Researcher: The target is a four-helix bundle protein from Acidobacteriota, possibly one domain of it. Its site is a mostly helical surface with both nonpolar and charged patches.

Target sequence: MASSYDDLRAWKQAMDLALAIYRNTRGFPKEELYGLTAQLRRAAVSVPSNIAEGKGRSSDKDFVLFLHHARGSLLELQTQLAIPTDLHYLTMPQAAQLLEQAEILAKTLNALINALKNPMAA

Starting minibinder, 88 residues: SMVMKALIEFMKKLAKRAMKSKNPEDRELAKRLLAILNEWDNDPDDSDAKVREYKKRALEVMDELYKDSEDDFEPAAHAVLTQMYNRS

Modelled complex:
């Protein structure tokens, strides 16, 4: 079942994750500003951006395409978080919290995509 | 859509915060941004062309207003709107 409430939930989760990434990268070394910091922030921001832009399109087929892009950006973010953890820019608890937020959002995105592709489940 | 209204309301909150700035240039830019966002929120025309026009107008003001911001919310909201504009 796809509804505007599910769309809003996914967007709010994505925005909260993007804000968490900005907050947790603020203390990264300044030499990372245009490197790792920018890369993480760009990936995180792409998730809510794609959800919002896709919802503005005229068809569910177009919306699903944007949701796939959002999911790809989320996977990129999850993968990229290993680097600052290994470099000790993030503590293990900070990284675990961010990855948990990302996993919750991934489940929300998958459920939304599946509901749009299979309206009988609604 | 509820997603677009949520984004507009988020940006309105940021503009209202900037209205309290001690810098008079920031206050004037915040007034302009809030006016654009109110117009957008109240416009029944949701065509792609009209929405793209509002995104452009809002970004022009946000580029100037939030250029050096260190607040978590301001850079993230600016970045989200920028990506949406570039995709639209």
């Amino acid at each position: 079942m796809a509804s505007s409430y599910d769309d809003l939930r996914a967007w709010k989760q994505a925005m909260d994750l993007a804000l968490a990434i900005y907050r947790n990268t603020r203390g990264f070394p300044k030499e990372e500003l245009y490197g790792l910091t920018a890369q993480l922030r760009r990936a995180a921001v792409s998730v809510p951006s794609n959800i919002a832009e896709g919802k503005g399109r005229s068809s569910d087929k177009d919306f699903v395409l944007f949701l796939h892009h959002a999911r790809g950006s989320l996977l990129e973010l999850q993968t990229q978080l290993a680097i600052p953890t290994d470099l000790h820019y993030l503590t293990m608890p900070q990284a675990a919290q961010l990855l948990e937020q990302a996993e919750i959002l991934a489940k929300t995105l998958n459920a939304l995509i599946n509901a749009l592709k299979n309206p009988m489940a609604a | 859509s509820m997603v677009m209204k949520a984004l507009i309301e988020f940006m309105k909150k940021l503009a209202k915060r900037a209205m309290k700035s001690k810098n008079p240039e920031d206050r004037e830019l915040a007034k302009r941004l809030l006016a654009i966002l109110n117009e957008w929120d109240n416009d029944p025309d949701d065509s792609d062309a009209k929405v793209r026009e509002y995104k452009k107008r809002a970004l022009e003001v946000m580029d100037e207003l939030y250029k050096d911001s260190e607040d978590d919310f301001e850079p993230a909201a600016h970045a989200v709107l920028t990506q949406m504009y570039n995709r639209s």

How do they fit together?

Modeller: All structures and binding effects here are inferred by computation, not observed. The binder's first helix lies against target Trp11 and Met15, its fourth runs from target Arg26 across Val45 to Asn50, and its third forms a salt bridge with target Glu53.

Researcher: The first round edits the binder with Ala77Glu. What happens?

Modeller: A large predicted loss. Ala77, in helix 4, only grazes target Met15, and the variant has no reliable pose. There may be little room for a larger, charged group beside that nonpolar residue.

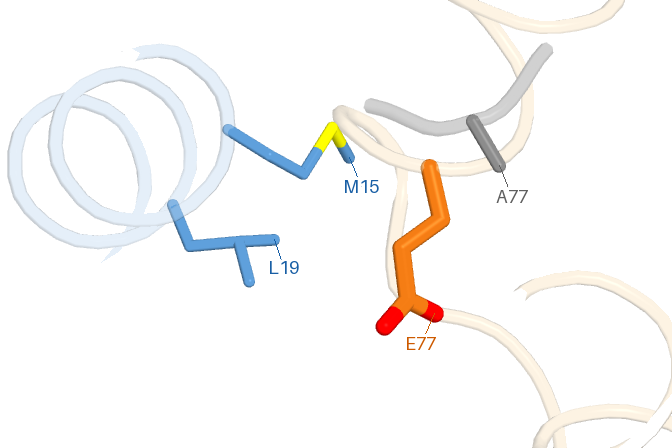
Ala77Glu near target Met15 and Leu19, with the old side chain gray, the new one orange and target residues blue. Only one of the repeated predictions is pictured each time, with dashes for its possible hydrogen bonds; the text goes by what most predictions agree on, which may be fewer bonds.

Researcher: And Gln83His, further along that helix?

Modeller: It is expected to hurt. Gln83 rests against target Val45, Ser46 and Ser49 and hydrogen-bonds to Ser46. The variant's placement is uncertain, but a rigid ring may not match the reach of glutamine's amide.

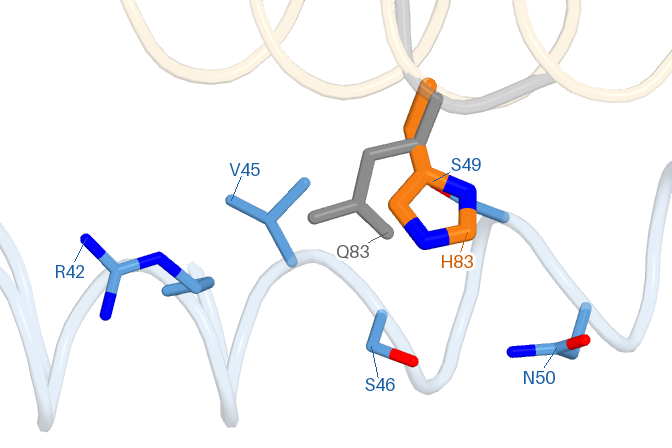
Gln83His with target Val45, Ser46 and Ser49.

Researcher: What about Val80Ala?

Modeller: Predicted affinity falls sharply. Val80, also in helix 4, touches target Met15 and Val45, while its backbone hydrogen-bonds to Ser49. No dependable pose emerges with alanine, which probably leaves that nonpolar space underfilled.

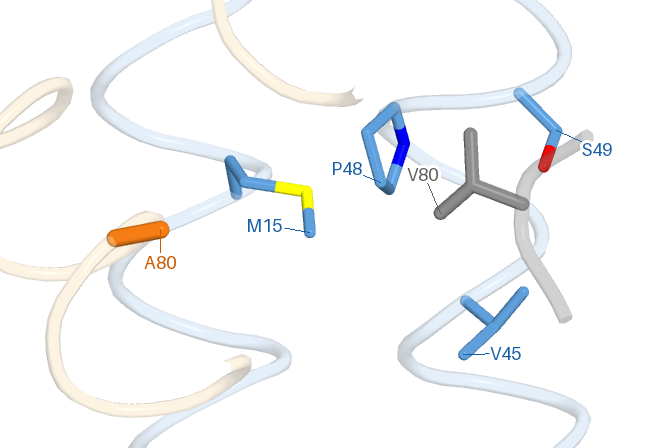
Val80Ala laid onto the parent's pose, with target Met15, Val45 and Ser49.

Researcher: How does Asp72Pro fare?

Modeller: It is predicted to boost binding, and this variant becomes the parent, the design subsequent edits build on. Aspartate's salt bridge with target Arg26 gives way to proline packing against Tyr22, Arg23 and Arg26. Proline's rigidity may also suit the beginning of helix 4.

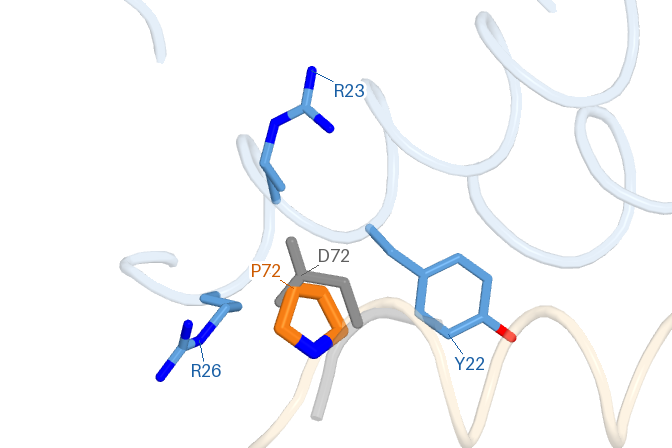
Asp72Pro with target Tyr22, Arg23 and Arg26.

Researcher: Ala76Ile, one turn along?

Modeller: It is predicted to be tolerated, without gain, so the parent stays. Alanine meets target Tyr22, and isoleucine also reaches Met15, Ala18 and Leu19. However, binder Pro75 loses target Tyr22 and binder Val80 loses target Met15, so the added packing may merely replace that of its neighbours.

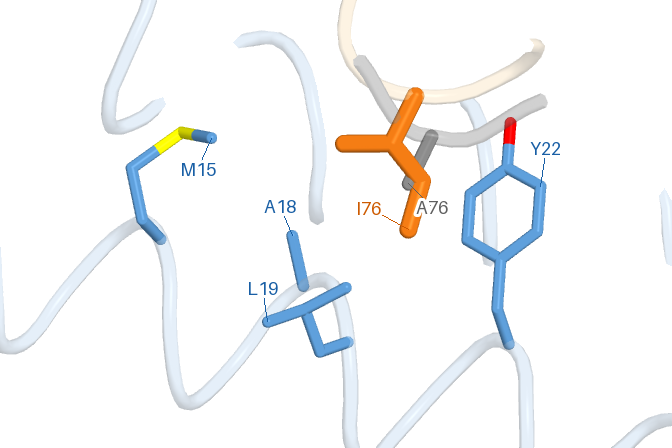
Ala76Ile with target Met15, Ala18, Leu19 and Tyr22.

Researcher: What does Phe10Lys/Ser88Gln do?

Modeller: The pair is predicted to be very damaging. Phe10, in helix 1, covers target Met15 and Leu19, whereas lysine lies against Trp11 and Met15. The binder's terminal residue 88 only brushes target Glu53 either way. Charge on a nonpolar patch is the likelier cause, though the edits aren't separated.

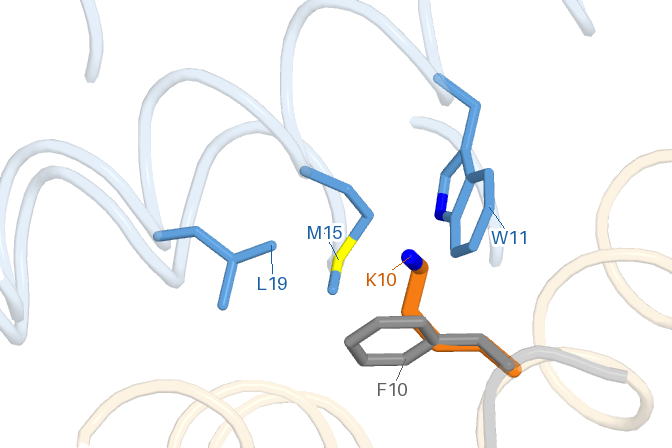
Phe10Lys with target Trp11, Met15 and Leu19.

Researcher: And Met2Gln/Phe10Arg?

Modeller: A predicted loss. Met2, in helix 1, nestles against target Ser4 and Leu8, which glutamine hardly reaches. Arginine leaves target Leu19, touches Trp11 and Met15, and forms a salt bridge with Asp16. Binder Phe73 and Pro75 lose contacts too. The bridge apparently can't make up for the lost packing, but neither edit can be blamed alone.

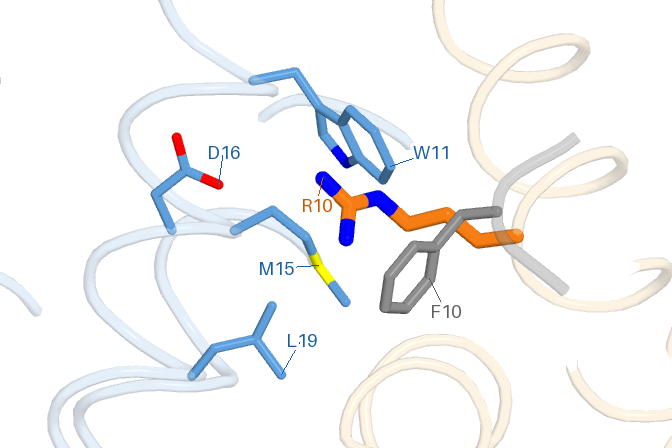
Phe10Arg with target Trp11, Met15, Asp16 and Leu19.

Researcher: What of Met2Gln/Met84Arg?

Modeller: It is expected to hurt badly. The parent's Met84, in helix 4, sits against target Ser49 and Ala52, and the variant can't be placed with confidence. Arginine may be too bulky and polar there, although losing binder Met2 could contribute.

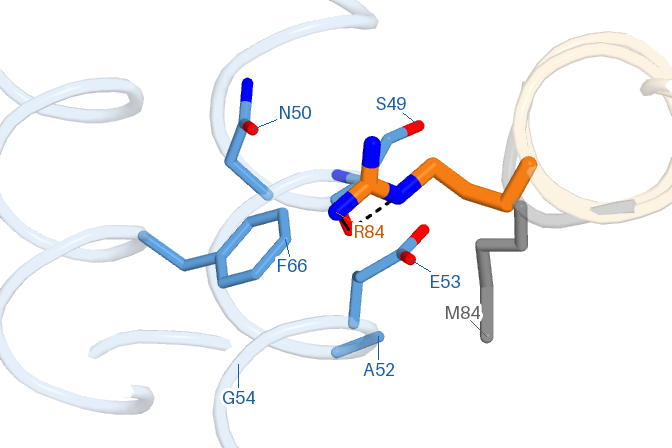
Met84Arg with target Ser49, Ala52 and Glu53.

Researcher: The next round is Ala6Gly.

Modeller: Predicted affinity drops steeply. Alanine's methyl group rests on target Trp11, and glycine makes almost no contact with it. Glycine's flexibility may also loosen the binder's first helix.

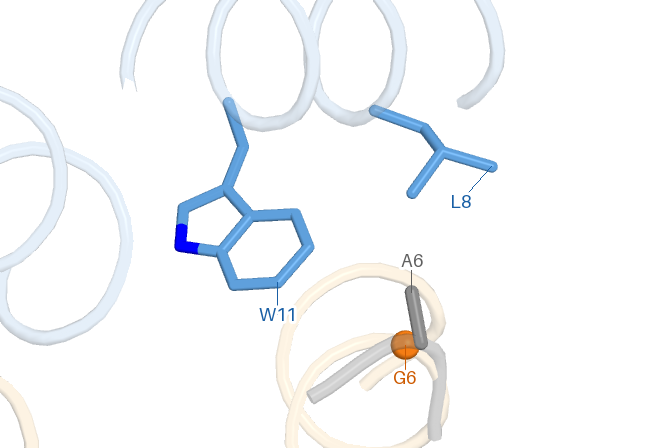
Ala6Gly with target Leu8 and Trp11.

Researcher: How about Val80Gln?

Modeller: A large predicted loss, with no trustworthy pose. Glutamine brings a longer, polar side chain where valine meets target Met15 and Val45. Together with the alanine result, this suggests that both size and nonpolar character matter here.

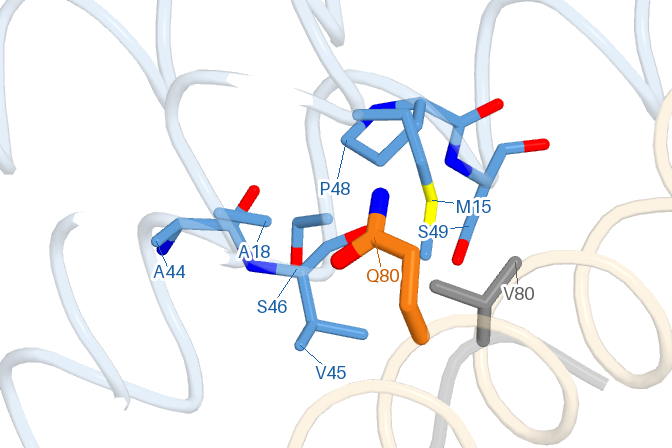
Val80Gln laid onto the parent's pose, with target Met15, Val45, Pro48 and Ser49.

Researcher: And Gln83Trp?

Modeller: It is predicted to diminish binding greatly. In this parent, Gln83 hydrogen-bonds to target Ser46 and Ser49. The variant's arrangement is unresolved, but tryptophan, like histidine, probably can't reproduce those bonds, and it is much bulkier.

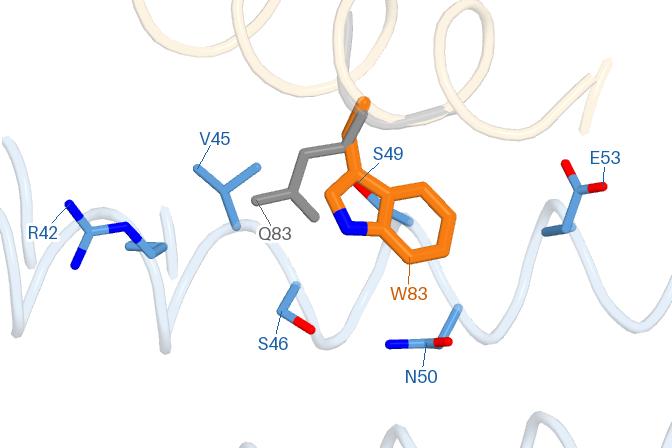
Gln83Trp with target Val45, Ser46, Ser49 and Asn50.

Researcher: What happens with Asp48Arg, in helix 3?

Modeller: A large predicted gain, making this the new parent. Aspartate has no lasting target contact, while arginine lies against target Arg57. Binder Arg87 also gains packing on target Asn50, though binder Gln83 loses target Ser49. Like charges normally repel, but arginines can stack their flat guanidinium groups. That may apply here, though the contacts don't fully explain so large an effect.

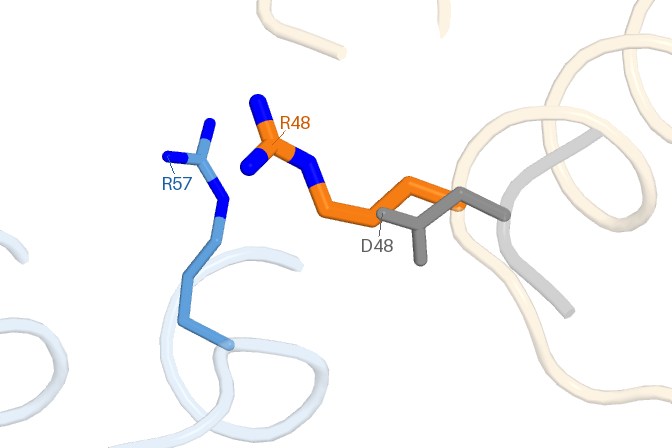
Asp48Arg with target Arg57.

Researcher: Then Phe73Glu/Pro75Leu?

Modeller: Predicted affinity rises, and both edits join the parent. Phe73 touches target Leu19 and Arg23; glutamate keeps the first contact and forms a salt bridge with Arg23. Binder position 75 meets target Tyr22 either way, though leucine may make helix 4 more regular. Either edit, or both, could be responsible.

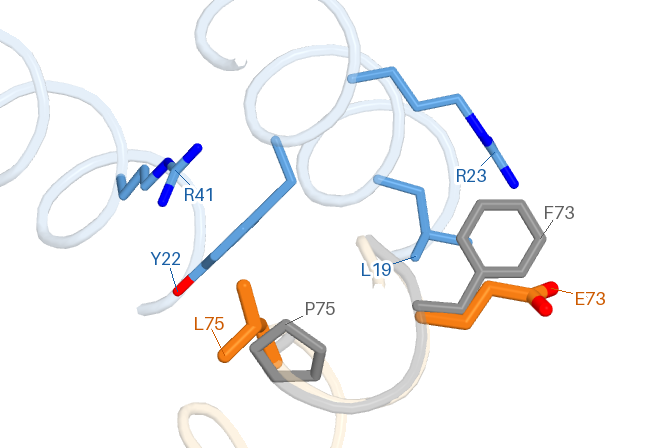
Phe73Glu/Pro75Leu with target Leu19, Tyr22 and Arg23.

Researcher: What about Glu73Asn/Met84Phe?

Modeller: That pair is expected to hurt. Asparagine keeps target Leu19 but gives up the bridge to Arg23. Phenylalanine touches target Ala52 and Glu53, where methionine touches Ser49 and Ala52, and binder Arg87 loses a backbone hydrogen bond with target Arg57. The missing bridge is a plausible cause, but isn't isolated.

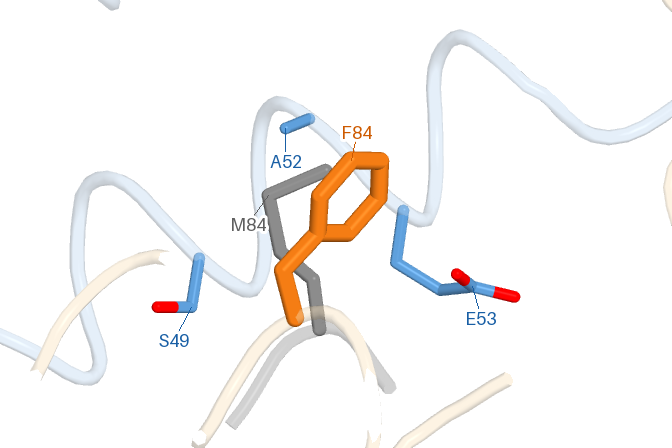
Met84Phe with target Ser49, Ala52 and Glu53.

Researcher: And Leu7Phe/Gln83Pro?

Modeller: It is predicted to be severely damaging. Binder position 7, in helix 1, stays against target Trp11, but proline loses all of glutamine's steady contacts, including the hydrogen bond to target Ser46. Proline this far into helix 4 may also distort it. That makes it the stronger suspect, without clearing Leu7Phe.

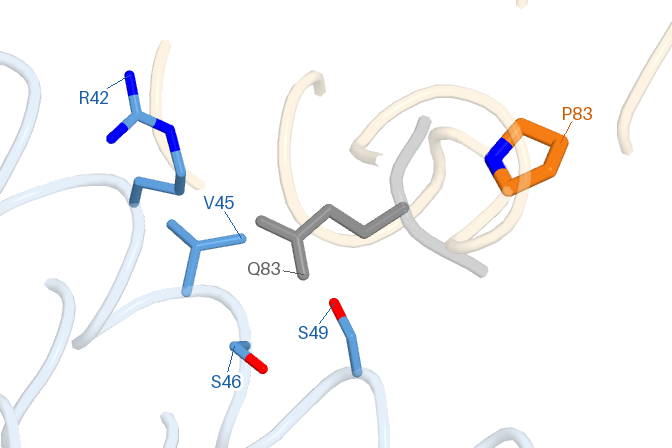
Gln83Pro with target Val45, Ser46 and Ser49.

Researcher: How does Ala79Met do?

Modeller: Predicted binding is essentially unchanged, and the parent stays. Both side chains reach target Val45 from helix 4. Binder Gln83 gains hydrogen bonds to target Ser49 and the Ser46 backbone, and the contacts don't show why this brings no benefit.

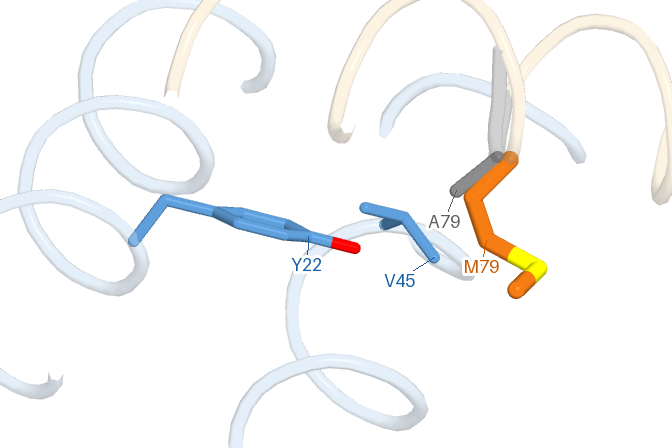
Ala79Met with target Tyr22 and Val45.

Researcher: And Phe10Val?

Modeller: It is predicted to be tolerated, but isn't carried forward. Valine gives up the packing on target Met15 and Leu19 and only skims Trp11. The ring therefore seems dispensable, so the losses with lysine and arginine here more likely reflect their charge or their accompanying edits.

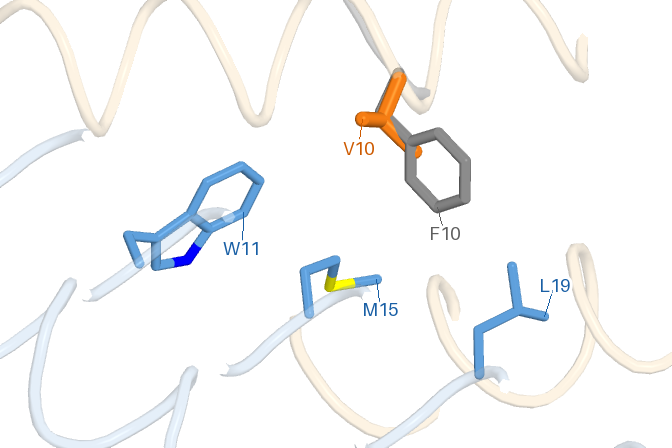
Phe10Val with target Trp11, Met15 and Leu19.

Researcher: Which design ranks highest overall?

Modeller: The one carrying Asp48Arg/Asp72Pro/Phe73Glu/Pro75Leu, with a large predicted gain over the start and a confidently modelled interface.

Its sequence: SMVMKALIEFMKKLAKRAMKSKNPEDRELAKRLLAILNEWDNDPDDSRAKVREYKKRALEVMDELYKDSEDPEELAAHAVLTQMYNRS

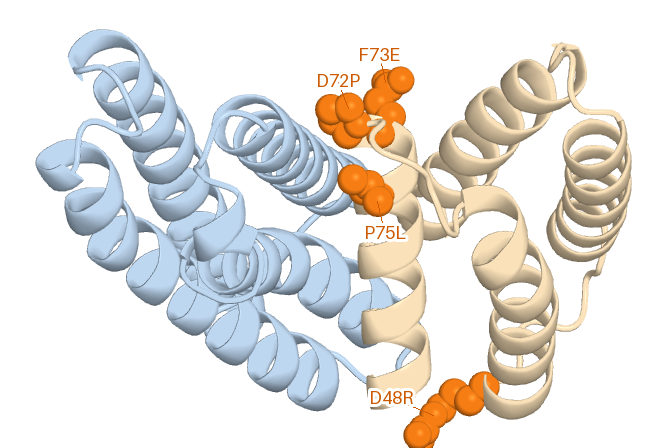
The whole final complex, with the target pale blue, the binder pale orange and side chains that differ from the start as orange spheres.

Researcher: So what does this target want from a binder?

Modeller: The predictions favor a closely fitted centre: binder Ala6 against target Trp11, a small residue at binder 77, valine at binder 80 against target Val45, and glutamine at binder 83 bonding to target Ser46. At the edges, they favor binder Arg48 beside target Arg57, binder Pro72 against target Tyr22, Arg23 and Arg26, and the binder pair Glu73 and Leu75, facing target Arg23 and Tyr22.

Binder positions 76 and 79 accept larger nonpolar side chains, and position 10 a smaller one, without predicted gain. The predictions disfavor glycine at binder 6, glutamate at 77, a smaller or polar residue at 80, and aromatic rings at 83. Less certainly, because the evidence comes from paired edits, they favor keeping the binder's methionines at 2 and 84 and avoiding positive charge at 10 or proline at 83.